# Stepwise mutation of a minibinder against membrane-bound lytic murein transglycosylase D

The target is membrane-bound lytic murein transglycosylase D, a bacterial enzyme that cleaves peptidoglycan. The sequence used may represent a single domain.

Target sequence: MTTLNALTAQAESGGRDFANGRPITSPAGARFAMQVMPSTARDPGFGLRPADPSNAADMNRLGREYRATMQKRYGGDLAKMWAAYNAGPGRVDEAVKRYGERWFDAMPAETKRYVSGLMSRLGGR

Starting minibinder, 66 residues: SDGELTDEELKTFEEFAKSDPKLAKLVSKYKEMKASGKGDEKEFNKYLRKLFKQLEKKYKEKEKKQ

A model of the two together, with the target as the first chain:
């Protein structure tokens, strides 16, 4: 487990697949430790292998691969990587195209909070 | 601001900054702006971007040692 995967799982779910015997599931339907959406499991893009949305290990495998794909997509820029993991690469790409180095300003409030929290945890390690 | 550092997060950066003079300068400037009450979201985000880049640099250095 790489540092970036561990940090991502911690931020998404506290690093756990289940709470009280039930899959940790967001209001939007993201599941398990890496909080992958079922729609992403069906069609992740980027040449990634789909995941069984009922299988925690498989969903988390896809989550780790997706995070790594975003890291590569943005040339190792970790803030963009995590923004894309949370908000999708389409929104990040559009913000970069429109606002350049100020792309972060255009992110949704949830995504700004998510990225700032992760970057601070990265610093604390 | 939505991306603004929480007090907890700022404490973490302060501790980490003790070993990184460039990060320490950025954190100090951030604290001054917050204490003055004059910073707006765009200025906070400007310093957040600089902090993020410095942390990314340190992460990459640590990763190469592994």
């Amino acid at each position: 487990m790489t540092t970036l995967n561990a940090l991502t799982a911690q931020a998404e779910s506290g690093g756990r697949d289940f709470a009280n015997g039930r899959p940790i599931t967001s209001p939007a339907g993201a599941r398990f430790a890496m909080q992958v959406m079922p729609s992403t499991a069906r069609d992740p893009g980027f040449g990634l292998r789909p995941a069984d949305p009922s299988n925690a290990a498989d969903m988390n495998r896809l989550g780790r691969e997706y995070r790594a794909t975003m890291q590569k997509r943005y040339g190792g820029d970790l803030a963009k990587m995590w923004a894309a993991y949370n908000a999708g690469p389409g929104r990040v790409d559009e913000a970069v195209k429109r606002y350049g180095e100020r792309w972060f300003d255009a992110m949704p409030a949830e995504t700004k909070r998510y990225v700032s929290g992760l970057m601070s945890r990265l610093g604390g390690r | 601001s939505d991306g603004e550092l929480t007090d907890e997060e700022l404490k973490t950066f302060e501790e980490f900054a003790k070993s990184d003079p460039k990060l320490a300068k950025l954190v100090s400037k951030y604290k001054e702006m917050k204490a003055s009450g004059k910073g707006d979201e765009k200025e906070f985000n400007k310093y957040l971007r600089k902090l993020f880049k410095q942390l990314e640099k340190k992460y990459k250095e640590k990763e190469k040692k592994q």

The target site combines hydrophobic residues, including Leu78, Ala79, Phe104, Val115 and Met119, with acidic Asp77 and Asp105 and basic Arg102, Lys112 and Arg113. The binder meets it through its N-terminal loop and helices 1 and 3.

All structures and binding outcomes here come from prediction, not measurement. Each step mutates the current lead, the best binder so far, and is compared with it.

## Step 1: threonine 12 to isoleucine

Binder Thr12, in helix 1, grazes target Ser120 and Gly124. Isoleucine brings a large predicted loss. No reliable complex is modelled, so the cause is uncertain, though this position may suit only a small, polar side chain.

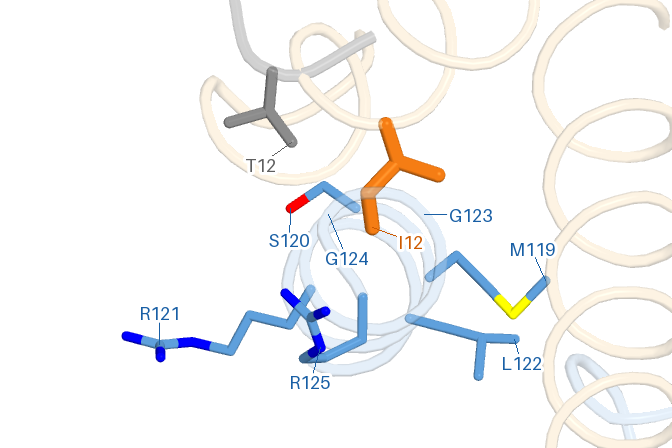
Threonine 12 to isoleucine on the earlier pose near target Ser120 and Gly124, with the old side chain gray, the new one orange and target residues blue. These views use one predicted model apiece and draw its polar contacts as dashes; the text counts only contacts that most of the models share.

## Step 2: glutamate 56 to serine

In helix 3, binder Glu56 rests against target Asp77 and Leu78, bringing two negative charges together. The mutation gives a predicted gain and becomes the current lead. Ser56 hydrogen-bonds to the Leu78 backbone, while binder Arg49 and Leu55 add contacts with target Phe104 and Gly123, respectively. Reduced repulsion and the new bond probably outweigh the loss of binder Lys53's salt bridge to Asp77.

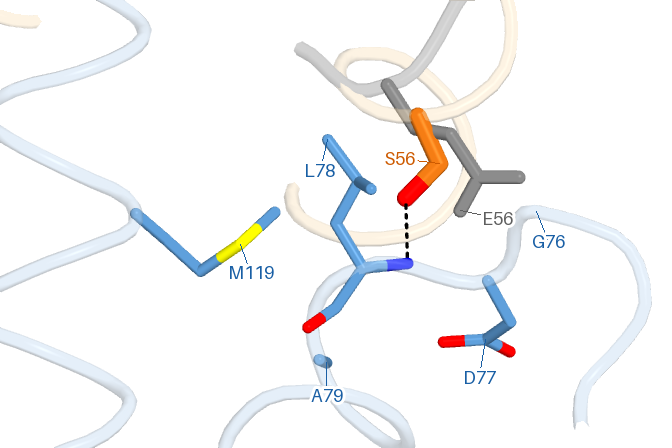
Glutamate 56 to serine beside target Asp77 and Leu78.

## Step 3: threonine 6 to tryptophan, lysine 42 to tryptophan, asparagine 45 to lysine, glutamate 63 to histidine

Binder loop residue Thr6 brushes target Arg113. In helix 3, Lys42 sits near the like-charged target Arg102, Asn45 hydrogen-bonds to target Asp105, and Glu63 skims target Gln71. The combination produces a large predicted loss. The binder cannot be placed with confidence, and no single mutation can be blamed.

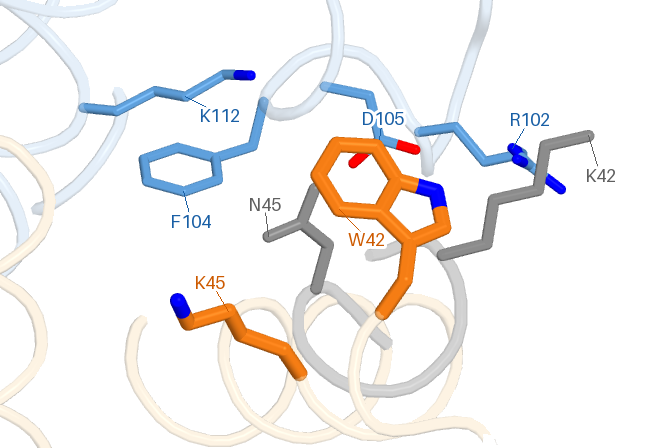
Asparagine 45 to lysine and lysine 42 to tryptophan on the earlier pose, near target Arg102 and Asp105.

## Step 4: phenylalanine 16 to methionine

Binder Phe16, in helix 1, lies against target Gly123. A large predicted loss follows, with no dependable pose. The flat ring may help cover the glycine backbone in this particular sequence context.

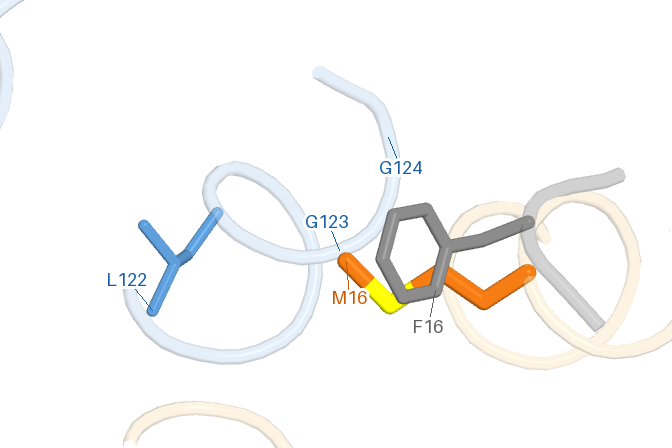
Phenylalanine 16 to methionine on the earlier pose, near target Gly123.

## Step 5: asparagine 45 to histidine

Binder Asn45 touches and hydrogen-bonds to target Asp105. Changing it alone causes a large predicted loss. The binder's placement becomes uncertain, perhaps because the ring fits poorly where a compact amide sat.

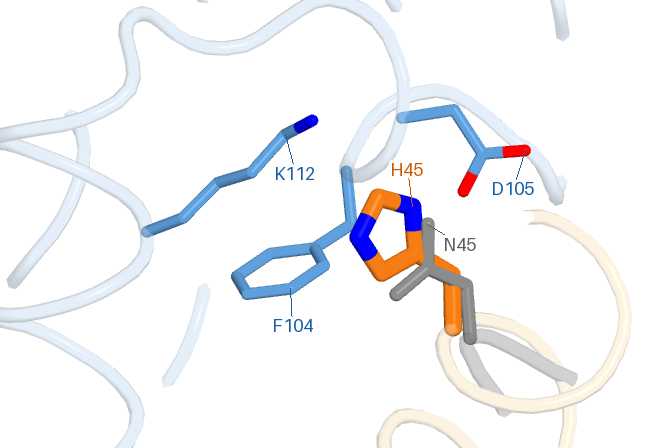
Asparagine 45 to histidine on the earlier pose, near target Asp105.

## Step 6: phenylalanine 52 to methionine

Binder Phe52, in helix 3, nestles among target Ala79, Phe104, Val115, Ser116 and Met119. Predicted binding is essentially unchanged, and the mutation is not kept. Met52 retains Ala79, Phe104 and Met119, and binder Leu48 gains contact with Phe104, suggesting that a flexible hydrophobe can also serve this patch.

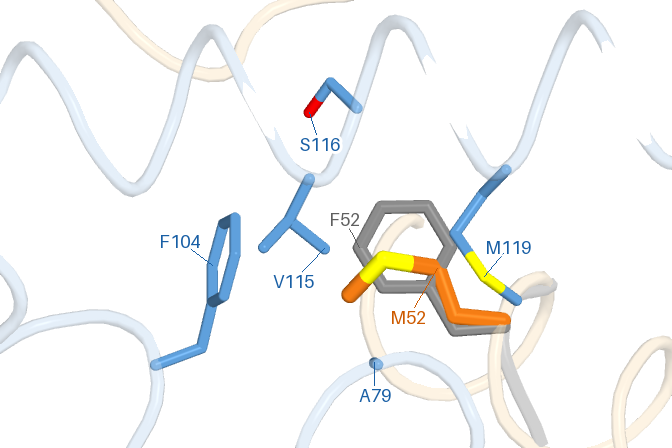
Phenylalanine 52 to methionine among target Ala79, Phe104 and Met119.

## Step 7: aspartate 2 to valine

In the binder's N-terminal loop, Asp2 contacts target Ala109 and Lys112. The prediction stays about level, so the current lead stands. Val2 touches only Ala109, implying that the carboxylate adds little.

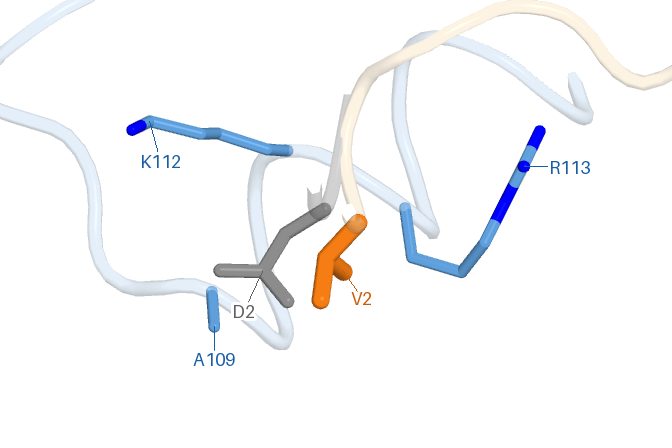
Aspartate 2 to valine near target Ala109 and Lys112.

## Step 8: aspartate 2 to glycine

Binder Asp2 now loses the side chain that meets target Ala109 and Lys112. The result is a predicted gain, which is carried forward. Gly2 forms a backbone-to-backbone hydrogen bond with target Arg113, although binder Asn45 loses its bond to target Asp105. Since valine gave no such gain, backbone freedom is a likelier cause than charge removal.

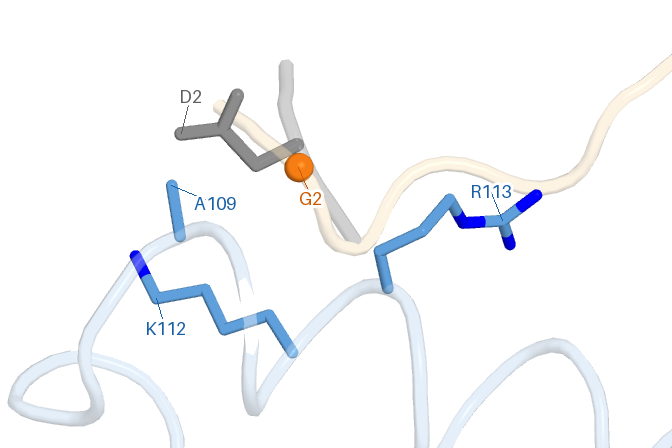
Aspartate 2 to glycine near target Lys112 and Arg113.

## Step 9: threonine 12 to serine

Binder Thr12 has only glancing contact with target Ser120, Gly123 and Gly124. Serine is predicted to be neutral and is not adopted. It settles against Ser120, consistent with a position that accepts small hydroxyl side chains.

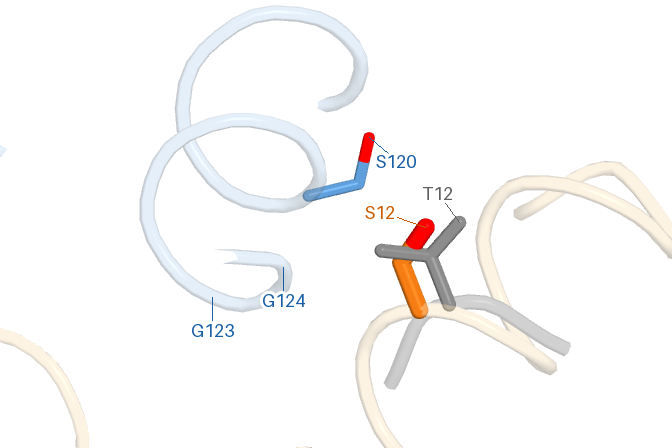
Threonine 12 to serine beside target Ser120.

## Step 10: glycine 3 to serine

Binder loop residue Gly3 hydrogen-bonds through its backbone to target Ser116. This mutation yields a predicted loss. Ser3 leans on target Lys112 instead, which apparently does not repay the missing bond.

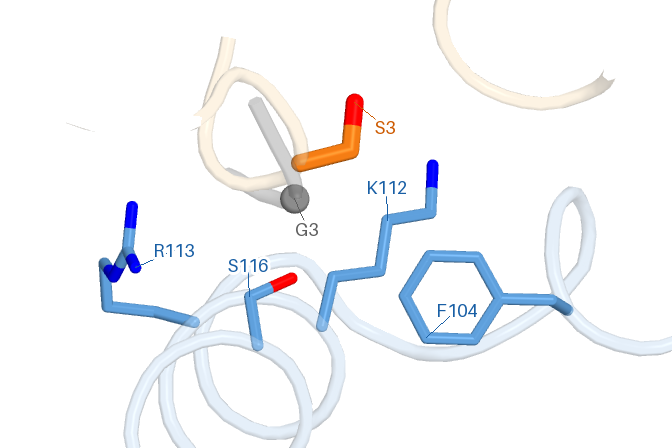
Glycine 3 to serine near target Lys112 and Ser116.

## Step 11: proline 21 to glutamate

Binder Pro21, in helix 2, makes no persistent target contact. Predicted binding hardly moves, and proline stays. Glu21 is likewise off the interface, which probably explains the indifference.

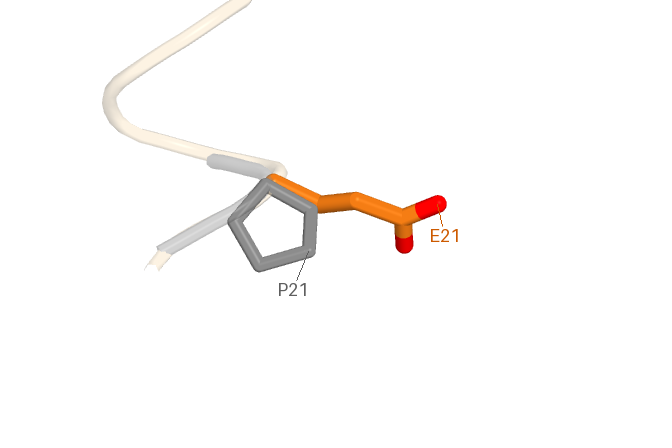
Proline 21 to glutamate, with no target residue close enough to draw.

## Step 12: glycine 3 to tryptophan, phenylalanine 13 to histidine, arginine 49 to glycine, leucine 55 to methionine

Binder Gly3 bonds to target Ser116, and Phe13 in helix 1 covers target Met119 and Ser120. In helix 3, Arg49 salt-bridges target Asp105 and contacts Glu101, Arg102 and Phe104, while Leu55 meets target Met119, Leu122 and Gly123. Together the mutations give a large predicted loss.

Trp3 makes broad contacts, but Gly49 disengages, His13 keeps only Ser120 and Met55 only Met119. Binder Gly2 and Glu4 also lose their backbone bonds to target Arg113. Any of these changes could contribute.

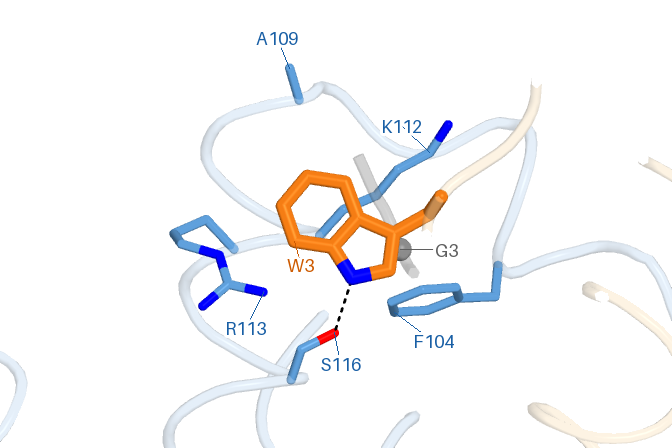
Glycine 3 to tryptophan near target Phe104, Lys112 and Ser116, with the old binder laid onto the new pose.

## Step 13: glycine 2 to aspartate, phenylalanine 52 to isoleucine, serine 56 to glutamate, tyrosine 59 to glutamine

Binder Gly2 and Ser56 bond to the target backbone, Phe52 occupies the hydrophobic patch, and Tyr59 in helix 3 contacts target Leu4, Leu78 and Leu122. The predicted loss is large, and no convincing complex emerges. Reversing two earlier gains while removing two aromatic rings plausibly combines several penalties.

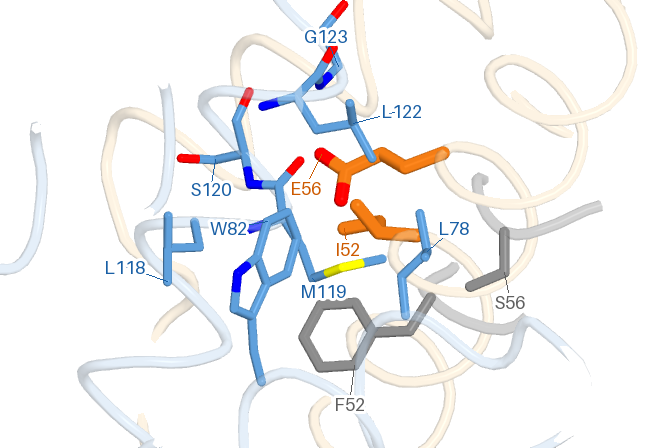
Phenylalanine 52 to isoleucine and serine 56 to glutamate on the earlier pose, near target Leu78 and Met119.

## Step 14: threonine 12 to isoleucine

This mutation recurs with binder Gly2 present and Thr12 lightly touching target Ser120, Gly123 and Gly124. Again there is a large predicted loss. Ile12 holds no stable contact; given that serine is tolerated, added bulk or the missing hydroxyl may be responsible.

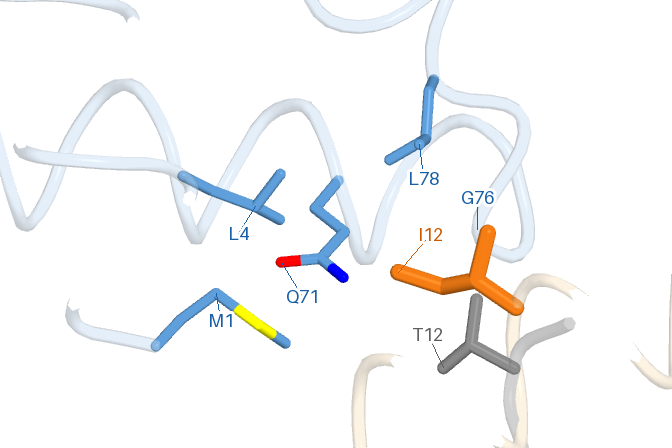
Threonine 12 to isoleucine with target Met1, Leu4 and Leu78, the old binder laid onto the new pose.

## Step 15: serine 1 to glutamine, threonine 6 to serine, arginine 49 to lysine, phenylalanine 52 to isoleucine

In the binder loop, Ser1 grazes target Ala109 and Lys112, and Thr6 grazes target Arg113. Binder Arg49 pairs with target Asp105, and Phe52 fills the hydrophobic patch. The set incurs a large predicted loss and leaves no trustworthy pose. Beta-branched Ile52, shared with step 13, is a suspect but is not tested alone.

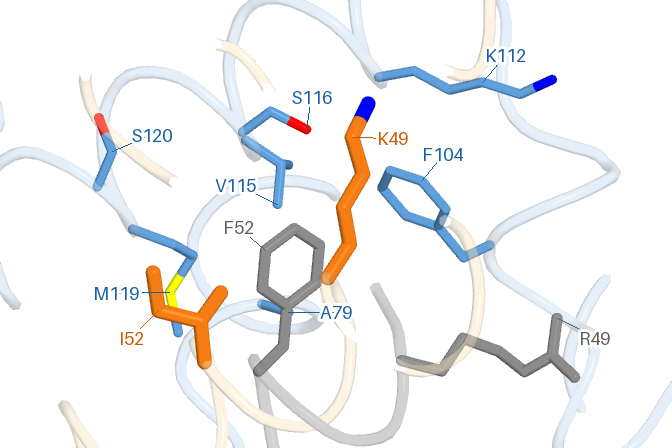
Phenylalanine 52 to isoleucine and arginine 49 to lysine on the earlier pose, near target Phe104 and Met119.

## Step 16: glutamate 9 to histidine, leucine 48 to serine, arginine 49 to tryptophan, lysine 53 to arginine

Binder Glu9, in helix 1, and Arg49 form salt bridges with target Arg113 and Asp105, respectively. In helix 3, Leu48 skims target Phe104 and Ser116, and Lys53 lies near target Lys80. A large predicted loss results.

His9 contacts target Ser116 and Ser120, Trp49 contacts target Glu101 and Trp103, and Ser48 and Arg53 scarcely reach the target. Losing both salt bridges is a plausible cause.

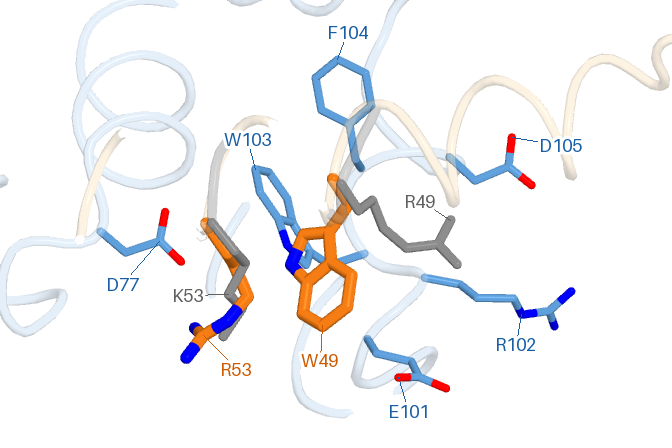
Arginine 49 to tryptophan and lysine 53 to arginine near target Asp77, Glu101 and Trp103.

## Step 17: glycine 3 to serine, threonine 12 to serine, phenylalanine 16 to methionine, lysine 58 to leucine

Binder Gly3 bonds to target Ser116, Thr12 brushes the target around Ser120, and Phe16 covers target Gly123. Lys58, in helix 3, has no lasting contact. The combination delivers a predicted gain and becomes the current lead.

Ser3 hydrogen-bonds to target Lys112, Ser12 meets target Ser120, and Met16 spans target Ser120, Leu122 and Gly123. Binder Glu9 adds contacts with target Ser116 and Gly117, bonding to the latter's backbone, while binder Gly2 loses its bond to target Arg113.

Individually, Ser3 gave a predicted loss, Met16 a large one on an earlier lead, and Ser12 no change, so context appears decisive. Smaller side chains at 12 and 16 may together seat helix 1 more closely, though Leu58 could also contribute.

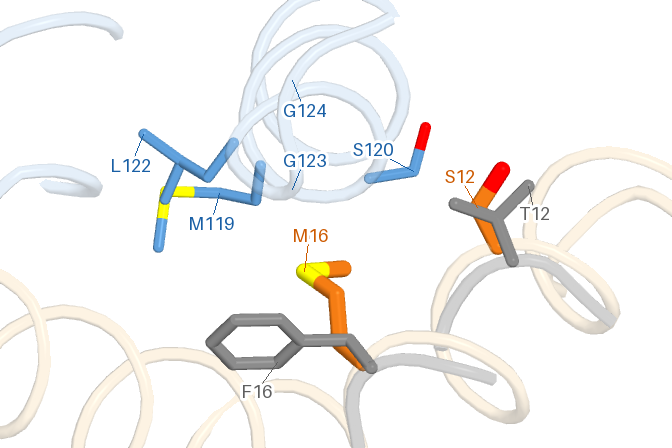
Phenylalanine 16 to methionine and threonine 12 to serine near target Ser120, Leu122 and Gly123.

## Step 18: glutamate 4 to glutamine, glutamate 9 to lysine, phenylalanine 52 to leucine, leucine 55 to threonine

The backbone of binder loop residue Glu4 and the carboxylate of Glu9 both hold target Arg113, while binder Phe52 and Leu55 share target Met119. The outcome is a predicted loss.

Gln4 disengages, Lys9 trades the salt bridge for hydrogen bonds, Leu52 misses target Val115 and Ser116, and Thr55 keeps Met119. Binder Ser3 and Glu41 also release target Lys112. Poorer charge pairing and thinner packing may both matter.

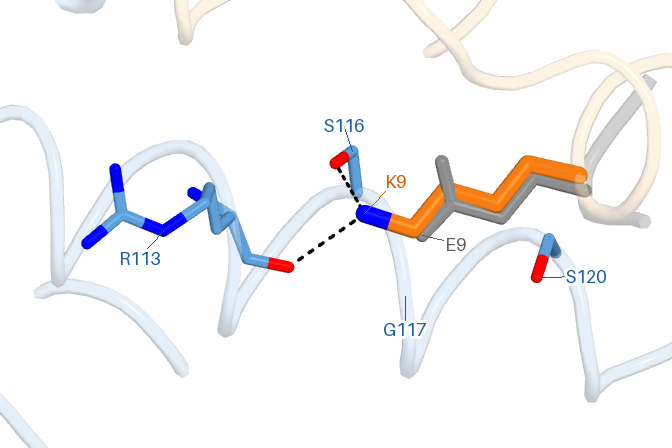
Glutamate 9 to lysine near target Arg113 and Ser116.

## Step 19: glutamate 41 to glutamine

Binder Glu41, in helix 3, salt-bridges target Lys112. Neutralizing it brings a predicted loss. Gln41 has no consistent contact, and binder Ser3 loses its bond to Lys112. Because glutamine is similar in size, the charge probably matters most.

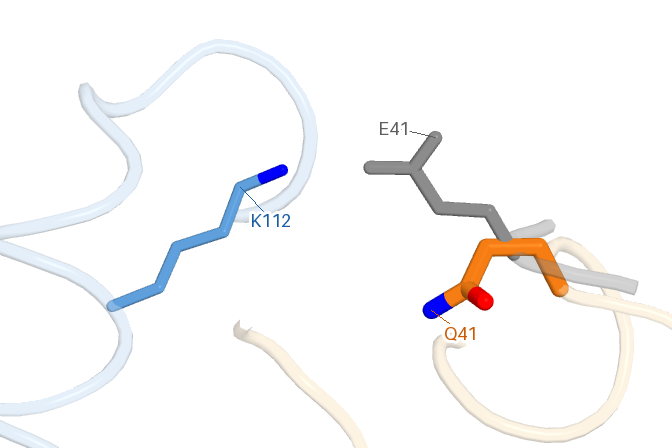
Glutamate 41 to glutamine near target Lys112.

## The final design and what the target favors

The best design comes from step 17 and shows a large predicted gain over the start, with a confidently modelled interface. It carries Gly2, Ser3, Ser12, Met16, Ser56 and Leu58.

Final sequence: SGSELTDEELKSFEEMAKSDPKLAKLVSKYKEMKASGKGDEKEFNKYLRKLFKQLSKLYKEKEKKQ

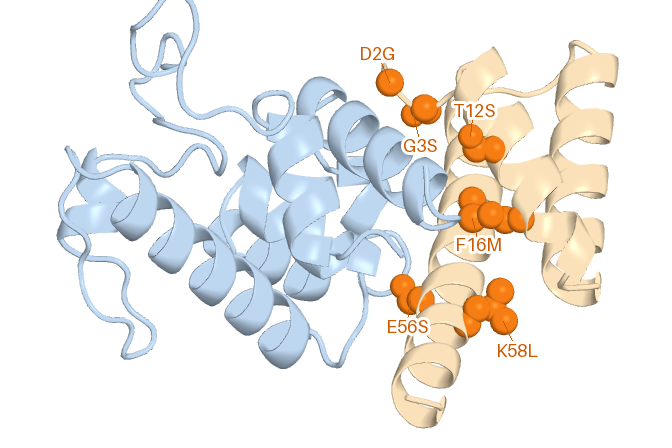
The final complex, with the target pale blue, the binder pale orange and side chains that differ from the start as orange spheres.

The predictions favor a hydrophobic face on binder helix 3, with phenylalanine or methionine at 52 against target Ala79, Phe104 and Met119, flanked by binder Leu48, Leu55 and Tyr59. Around it they favor complementary charges: binder Glu41, Glu9 and Arg49 opposite target Lys112, Arg113 and Asp105, although only Glu41 is tested in isolation.

At the edges, they favor glycine at binder position 2, serine at 56 and a small hydroxyl residue at 12. Ser3 and Met16 are supported only in combination with Ser12 and Leu58. The predictions argue against an acid facing target Asp77 and, on the binder, isoleucine at 12, histidine in place of Asn45 and loss of the charge at 41.